A glutamine on one of the target's helices lies at the heart of this binding site, where three residues of the starting binder touch it. Beside the helix runs a β-strand with backbone groups free to pair. The target is a PqqD family protein from Bacteroidales, and the binder is a 118-residue nanobody. All structures here are computed rather than measured, and so is each change in binding, which reflects how a structure prediction model rates that variant's interface.

Target sequence: MRIRKGFVLRKICGEWVIEGEGLEQIDFNKLVILNTSAAYLWEQVEEKEFSVEQLADLLIKRYGIARELAVRDAASLCEQWVKVGLVE

Starting nanobody: EVQLVESGGGLVQPGGSLRLSCTASGMSQDNYDLGWYRQAPGNQRELAATISSGGSTKYADSVKGRFTISRDKNTVYLQMNSLKPEDTAVYYCHLEEFYPSIKAVKYWGQGTQVTVSS

Co-folded model of the target and the binder:
């Protein structure tokens, strides 16, 4: 899977915010807010194709958590990124 | 997709009252907050009031005691009493959906104009 083109991550007033760029900015009624770990993963995989396992490996490397937890959290995050329309 | 339909704005004299309503649809889960933001000309959009799915409310200091937010499931109301010229703004229905693995998605409606003028 891959992050859709036209989305950028910014930090605004202490929050990690996904914004549209160019024509993607037409949808002004929606703002996606990421927590710190989701923002980290976004920065690591923007402009790349990625898998749930690659996200899990990033979480293990960054946070030192068990693989079982990392896979669960990565899978849940991917499902939510699909749901809110961030990935293809 | 989340959609927010606002109504109830208009022109009112100082000291008057208005009631705004907003119906939300298209949510992907049951846990979401509803509320109202407002934006006066030349200013940034600011929170006026919010109400959680459990009924907990929060108000901006500038409207406390004059505005009352209430909720019936997916419909939110803002009762605005003792209106002042300073309350003149576009009022946006607001929804915040909470997601356990990311954080939240915020939505705003198209806005309804409230004008307080003599």
């Amino acid at each position: 899977m891959r992050i859709r083109k036209g989305f950028v991550l910014r930090k605004i007033c202490g929050e990690w915010v996904i914004e549209g760029e160019g024509l993607e900015q037409i949808d002004f009624n929606k703002l996606v807010i990421l927590n710190t770990s989701a923002a980290y993963l976004w920065e690591q995989v923007e402009e790349k194709e990625f898998s749930v396992e690659q996200l899990a490996d990033l979480l293990i490397k960054r946070y030192g958590i068990a693989r079982e937890l990392a896979v669960r959290d990565a899978a849940s995050l991917c499902e939510q990124w699909v749901k809110v329309g961030l990935v293809e | 997709e989340v959609q927010l339909v606002e109504s109830g704005g208009g022109l009112v004299q100082p000291g008057g009252s208005l009631r705004l309503s907003c119906t939300a649809s298209g949510m992907s889960q049951d846990n979401y907050d509803l509320g109202w933001y407002r934006q006066a000309p030349g200013n940034q959009r600011e929170l006026a009031a919010t109400i959680s799915s459990g009924g907990s409310t929060k108000y901006a200091d500038s409207v406390k005691g004059r505005f009352t937010i209430s909720r019936d499931k997916n419909t939110v109301y803002l009762q605005m009493n003792s209106l002042k010229p300073e309350d003149t703004a576009v009022y946006y229905c607001h929804l915040e959906e909470f997601y356990p693995s990311i954080k939240a998605v915020k939505y705003w409606g198209q806005g309804t104009q409230v004008t307080v003028s003599s």

Numbering runs sequentially along each chain and follows no antibody scheme. The nanobody engages mainly through its CDR3 loop. Binder residues 99 to 102 lie against the target helix carrying that glutamine, Q80. Binder I102, A104, K106 and framework W108 form a ladder of backbone hydrogen bonds with target N35, I33, L31 and N29, respectively. Each candidate is built from the incumbent, the best design so far, and compared with it.

## Candidate 1: I102P/V105I

Both swaps fall in CDR3. Binder I102 rests against target L34, Q80, W81 and V84, and its backbone bonds to N35 and Q80. Binder V105 touches target K30, V32 and V84.

For I102P/V105I, the predicted affinity flag points sharply down. The model cannot place the binder reliably. Proline lacks an amide hydrogen and may break the backbone ladder, though the larger isoleucine could also contribute.

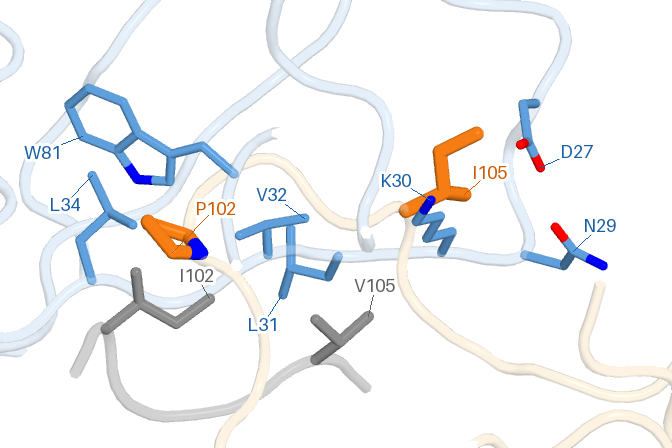
I102P/V105I laid onto the earlier design's pose, with old side chains gray, new ones orange and target residues, including K30, V32, L34 and W81, blue. In every panel, a dashed line is a polar contact in that particular model; the description keeps to bonds found in a majority of the models.

## Candidate 2: S101Y/I102S

Binder S101 hydrogen-bonds to target S76, touches S76 and L77, and makes backbone bonds to N35 and Q80. Its neighbor I102 occupies the largely nonpolar patch between helix and strand.

Under S101Y/I102S, predicted affinity falls steeply, and no dependable pose emerges. Tyrosine may crowd the helix while serine leaves the patch unfilled, but the two effects cannot be separated here.

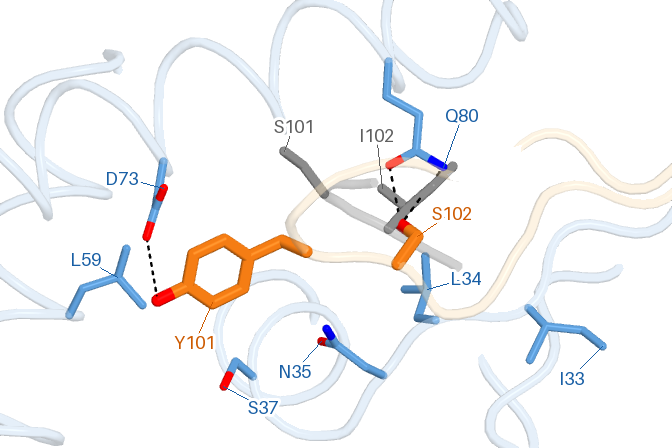
S101Y/I102S, with target residues including L34, N35 and Q80.

## Candidate 3: K103R/K106S

In CDR3, K103 forms a salt bridge with target E15 and lies along I33, L34 and N35. Binder K106 pairs with the backbone of target L31 and leans on I33.

Bearing K103R/K106S, the nanobody is predicted to bind far less strongly. Its placement is uncertain. Arginine keeps the charge but has a broader tip, and serine is probably too short to cover target I33; either could matter.

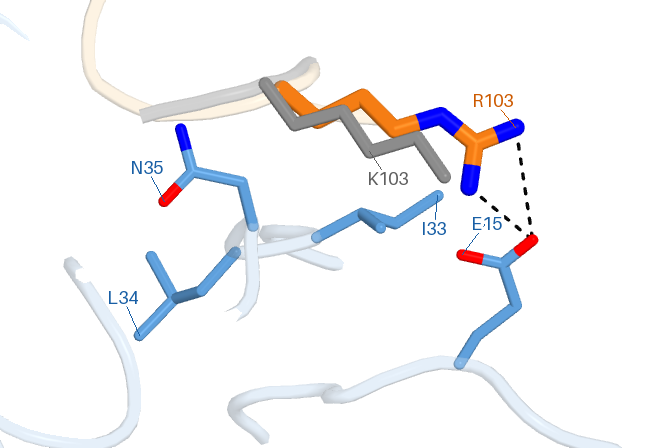
K103R, with target E15, I33, L34 and N35.

## Candidate 4: P100V

P100, in the binder's CDR3, only grazes target N35 and Q80.

Think of P100V as a large downgrade to predicted binding. The model finds no convincing pose, which such faint contacts do not explain. Proline restricts the backbone, so it may hold the loop in a shape that positions its neighbors.

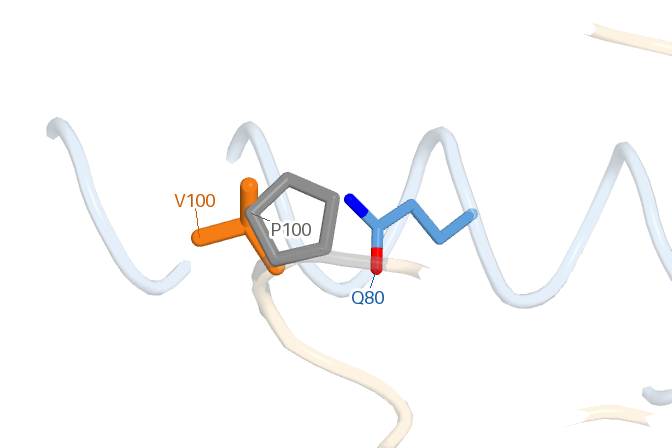
P100V, with target Q80.

## Candidate 5: E96M/K106R

Binder E96, early in CDR3, has no consistent contact with the target. Binder K106 bonds to the backbone of target L31 and touches I33.

The predicted affinity flag for E96M/K106R points up, and both swaps enter the incumbent. Binder R106 keeps the backbone bond and now lies against both target L31 and I33, while M96 just brushes I33. Broader coverage of these nonpolar side chains may help, as may removing a nearby charge, so neither swap gets sole credit.

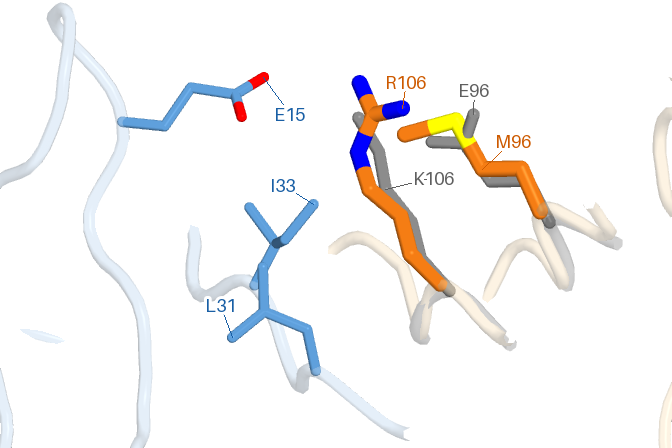
E96M/K106R, with target E15, L31 and I33.

## Candidate 6: S101A

Binder S101 sits against target S76 and L77 and hydrogen-bonds to S76. Alanine removes only its hydroxyl.

Under S101A, predicted affinity goes up, and the incumbent becomes E96M/S101A/K106R. Binder A101 retains the packing and the backbone bonds to target N35 and Q80. The S76 bond disappears, as does binder I102's contact with target L34. Lost contacts do not explain a gain, but the hydroxyl may cost more to strip of water than its bond repays.

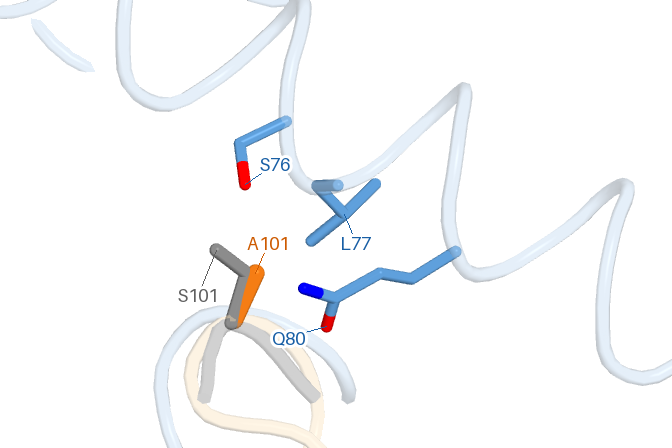
S101A, with target S76, L77 and Q80.

## Candidate 7: Y99R/A104L

In CDR3, Y99 lies across target Q80 and V84, and A104 pairs with the backbone of target I33.

Bearing Y99R/A104L, the nanobody is expected to bind much more weakly. There is no trustworthy pose to inspect. Arginine replaces an aromatic ring with a positive charge near target K83, and leucine may crowd the paired strands; either could be responsible.

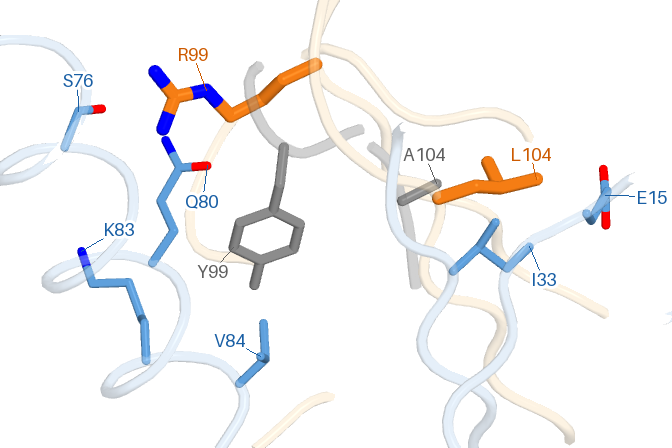
Y99R/A104L laid onto the earlier design's pose, with target residues including I33, Q80, K83 and V84.

## Candidate 8: Y99T/P100R

These swaps replace the binder ring that covers target Q80 and V84 and the proline that skims target N35 and Q80.

Y99T/P100R amounts to a large downgrade in modelled binding, with the pose left unresolved. Replacing the proline alone is costly in candidate 4, so this result says little about threonine at 99.

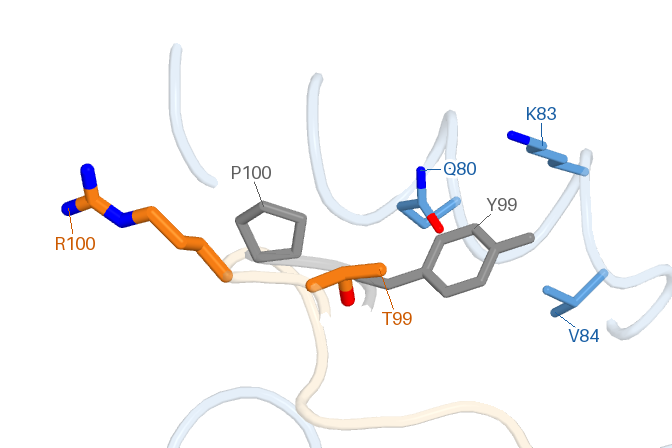
Y99T/P100R, with target Q80, K83 and V84.

## Candidate 9: Y99D/Y107R

Binder Y99 contacts target Q80 and V84, while Y107, at the end of CDR3, rests on target K30.

Predicted affinity for Y99D/Y107R is flagged as far lower. Binder D99 hydrogen-bonds to target Q80 but loses V84, and binder R107 brings its positive charge close to target K30. Binder A101 also loses both backbone bonds. New contacts appear, including a hydrogen bond from binder S28 to target K83, but charge repulsion and the losses near the helix plausibly outweigh them.

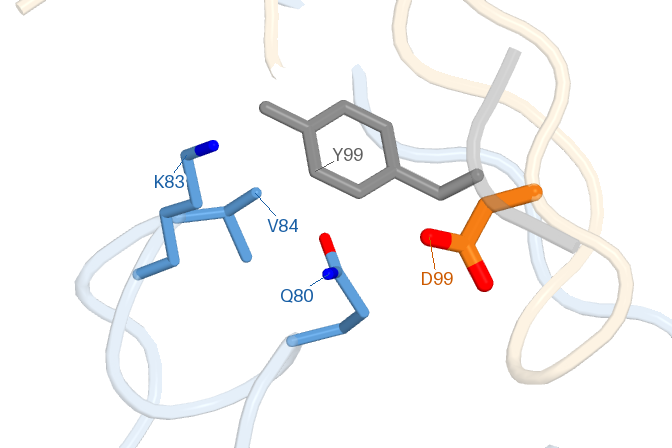
Y99D, with target Q80, K83 and V84.

## Candidate 10: V105W

Binder V105 nestles among target K30, V32 and V84, where strand meets helix.

Under V105W, computed affinity drops a long way, and the model settles on no reliable arrangement. Tryptophan is probably too large for this space and may pry the backbones apart. Candidate 1 also enlarges this residue, which fits that reading without proving it.

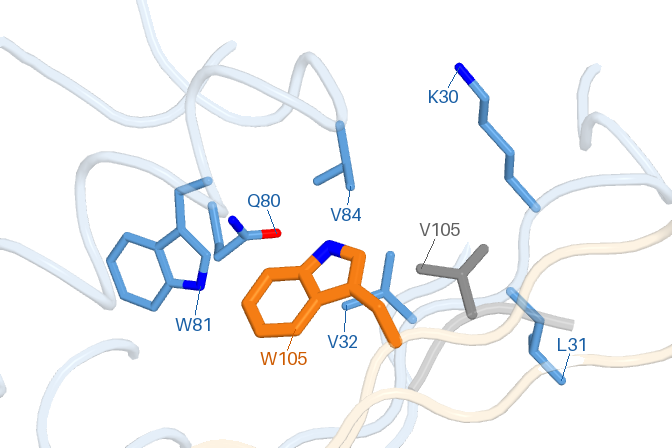
V105W, with target residues including K30, V32, W81 and V84.

## Candidate 11: A101N

Binder A101 touches target S76 and L77 and bonds through its backbone to N35 and Q80.

Bearing A101N, the nanobody is predicted to bind far less strongly. Binder N101 gains hydrogen bonds to target S76 and Q80 but loses the backbone bond to N35. Alanine outperforms both serine and asparagine, suggesting that a small nonpolar group suits this spot better than extra polar contacts do.

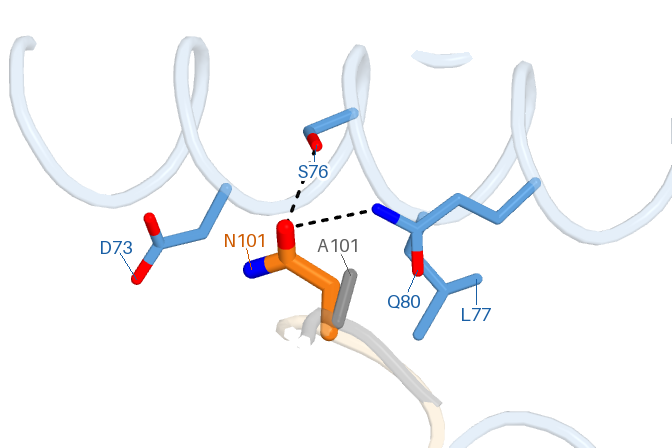
A101N, with target D73, S76, L77 and Q80.

## Candidate 12: I102V/K103R

In the incumbent, I102 touches target L77, Q80 and V84 and keeps its backbone bonds. Binder K103 lies along target I33, L34 and N35, now without the E15 salt bridge.

Think of I102V/K103R as a major downgrade to predicted binding. Although both swaps are conservative, no credible pose remains. Valine may underfill the patch, but K103R also appears in candidate 3, and neither swap is tested alone.

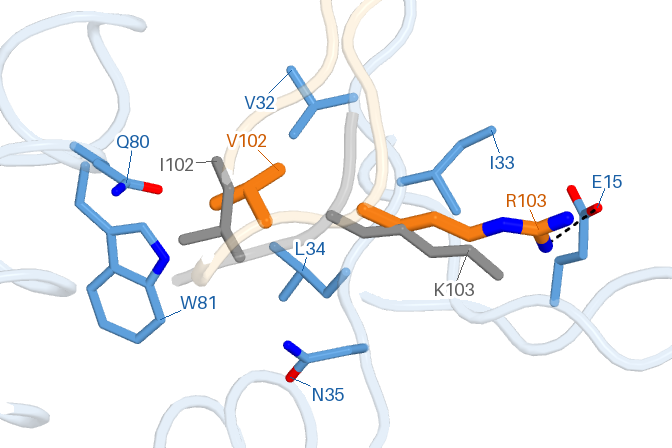
I102V/K103R, with target residues including E15, I33, N35 and Q80.

## Candidate 13: A104G

Binder A104 meets target I33 through backbone pairing, and glycine removes its methyl group.

For A104G, the predicted affinity flag stays about flat, and the incumbent keeps alanine. The backbone bond survives, suggesting that the methyl matters little. Elsewhere, binder I102 gains contact with target A38, and binder R106 trades packing against target L31 for a salt bridge with E15.

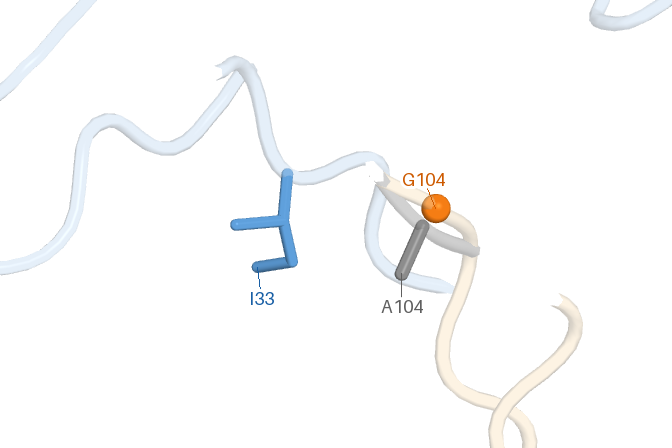
A104G, with target I33.

## Candidate 14: K103N

Binder K103 runs along target I33, L34 and N35. Asparagine is shorter and uncharged.

Under K103N, predicted affinity holds roughly steady, so the swap is not carried forward. Binder N103 touches the same residues, which suggests that a positive charge is dispensable here.

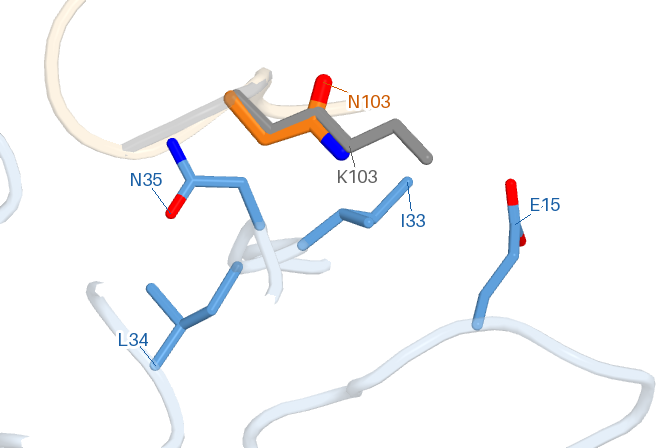
K103N, with target E15, I33, L34 and N35.

## Candidate 15: R106V

Binder R106 covers target L31 and I33 and pairs with the L31 backbone.

Bearing R106V, the nanobody is expected to bind about as strongly, and arginine stays. Binder V106 keeps the backbone bond but loses the packing, while binder K103 regains its salt bridge with target E15. That bridge, or valine's preference for strands, may compensate. The result cautions against crediting candidate 5 to arginine alone.

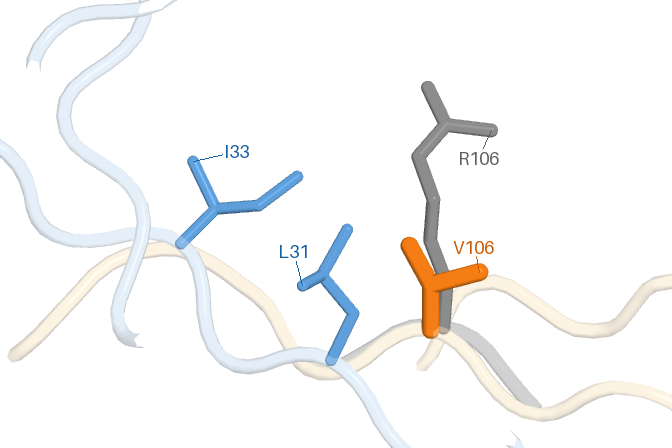
R106V, with target L31 and I33.

## Candidate 16: P100E

Binder P100 makes only glancing contact with target N35 and Q80.

P100E is a large downgrade to computed binding. Binder E100 grazes the same residues, and I102 even regains target L34, so the contacts do not explain the loss. Valine and glutamate differ greatly yet both fare poorly, which points to proline's likely role in shaping the loop.

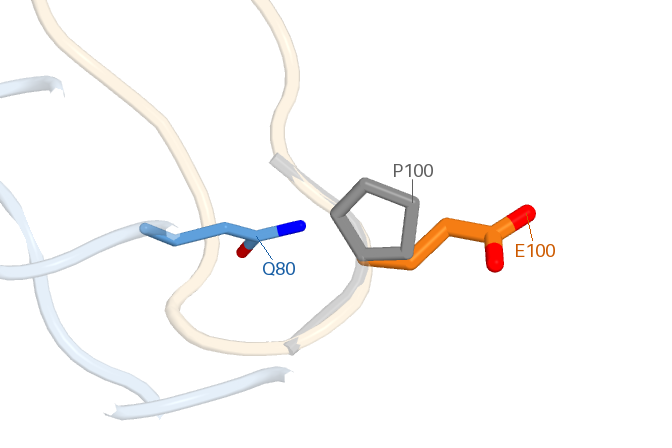
P100E, with target Q80.

## The resulting design

The best design overall is candidate 6, carrying E96M/S101A/K106R. Its predicted binding is far better than that of the starting nanobody, though the modelled interface is only moderately confident.

Final nanobody: EVQLVESGGGLVQPGGSLRLSCTASGMSQDNYDLGWYRQAPGNQRELAATISSGGSTKYADSVKGRFTISRDKNTVYLQMNSLKPEDTAVYYCHLMEFYPAIKAVRYWGQGTQVTVSS

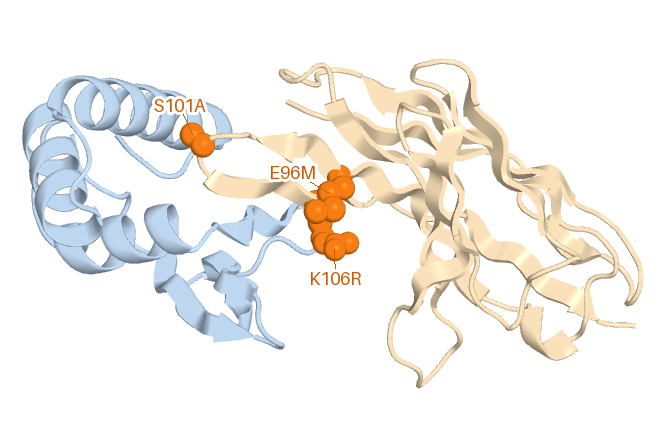
The whole final complex, with the target pale blue, the binder pale orange and the side chains of E96M/S101A/K106R as orange spheres.

The predictions favor a binder whose positions 102, 104, 106 and 108 pair with the target backbone from N35 to N29, while nonpolar side chains cover the adjacent helix. They support proline at binder position 100 and a small, nonpolar alanine at 101. The best design also retains aromatic Y99 and branched I102 against target Q80 and V84, compact V105 between strand and helix, and Y107 on target K30, although the evidence for 99, 102 and 107 comes only from paired swaps. Binder M96 and R106 help as a pair, and there is room for asparagine at 103, glycine at 104 or valine at 106.

The predictions argue against replacing the proline, putting a larger polar residue at 101 or adding a bulky ring at 105. Less certainly, they disfavor arginine at 103 and a positive charge at 107, beside target K30. On this surface, they appear to reward loop shape and close fit more than added side-chain hydrogen bonds.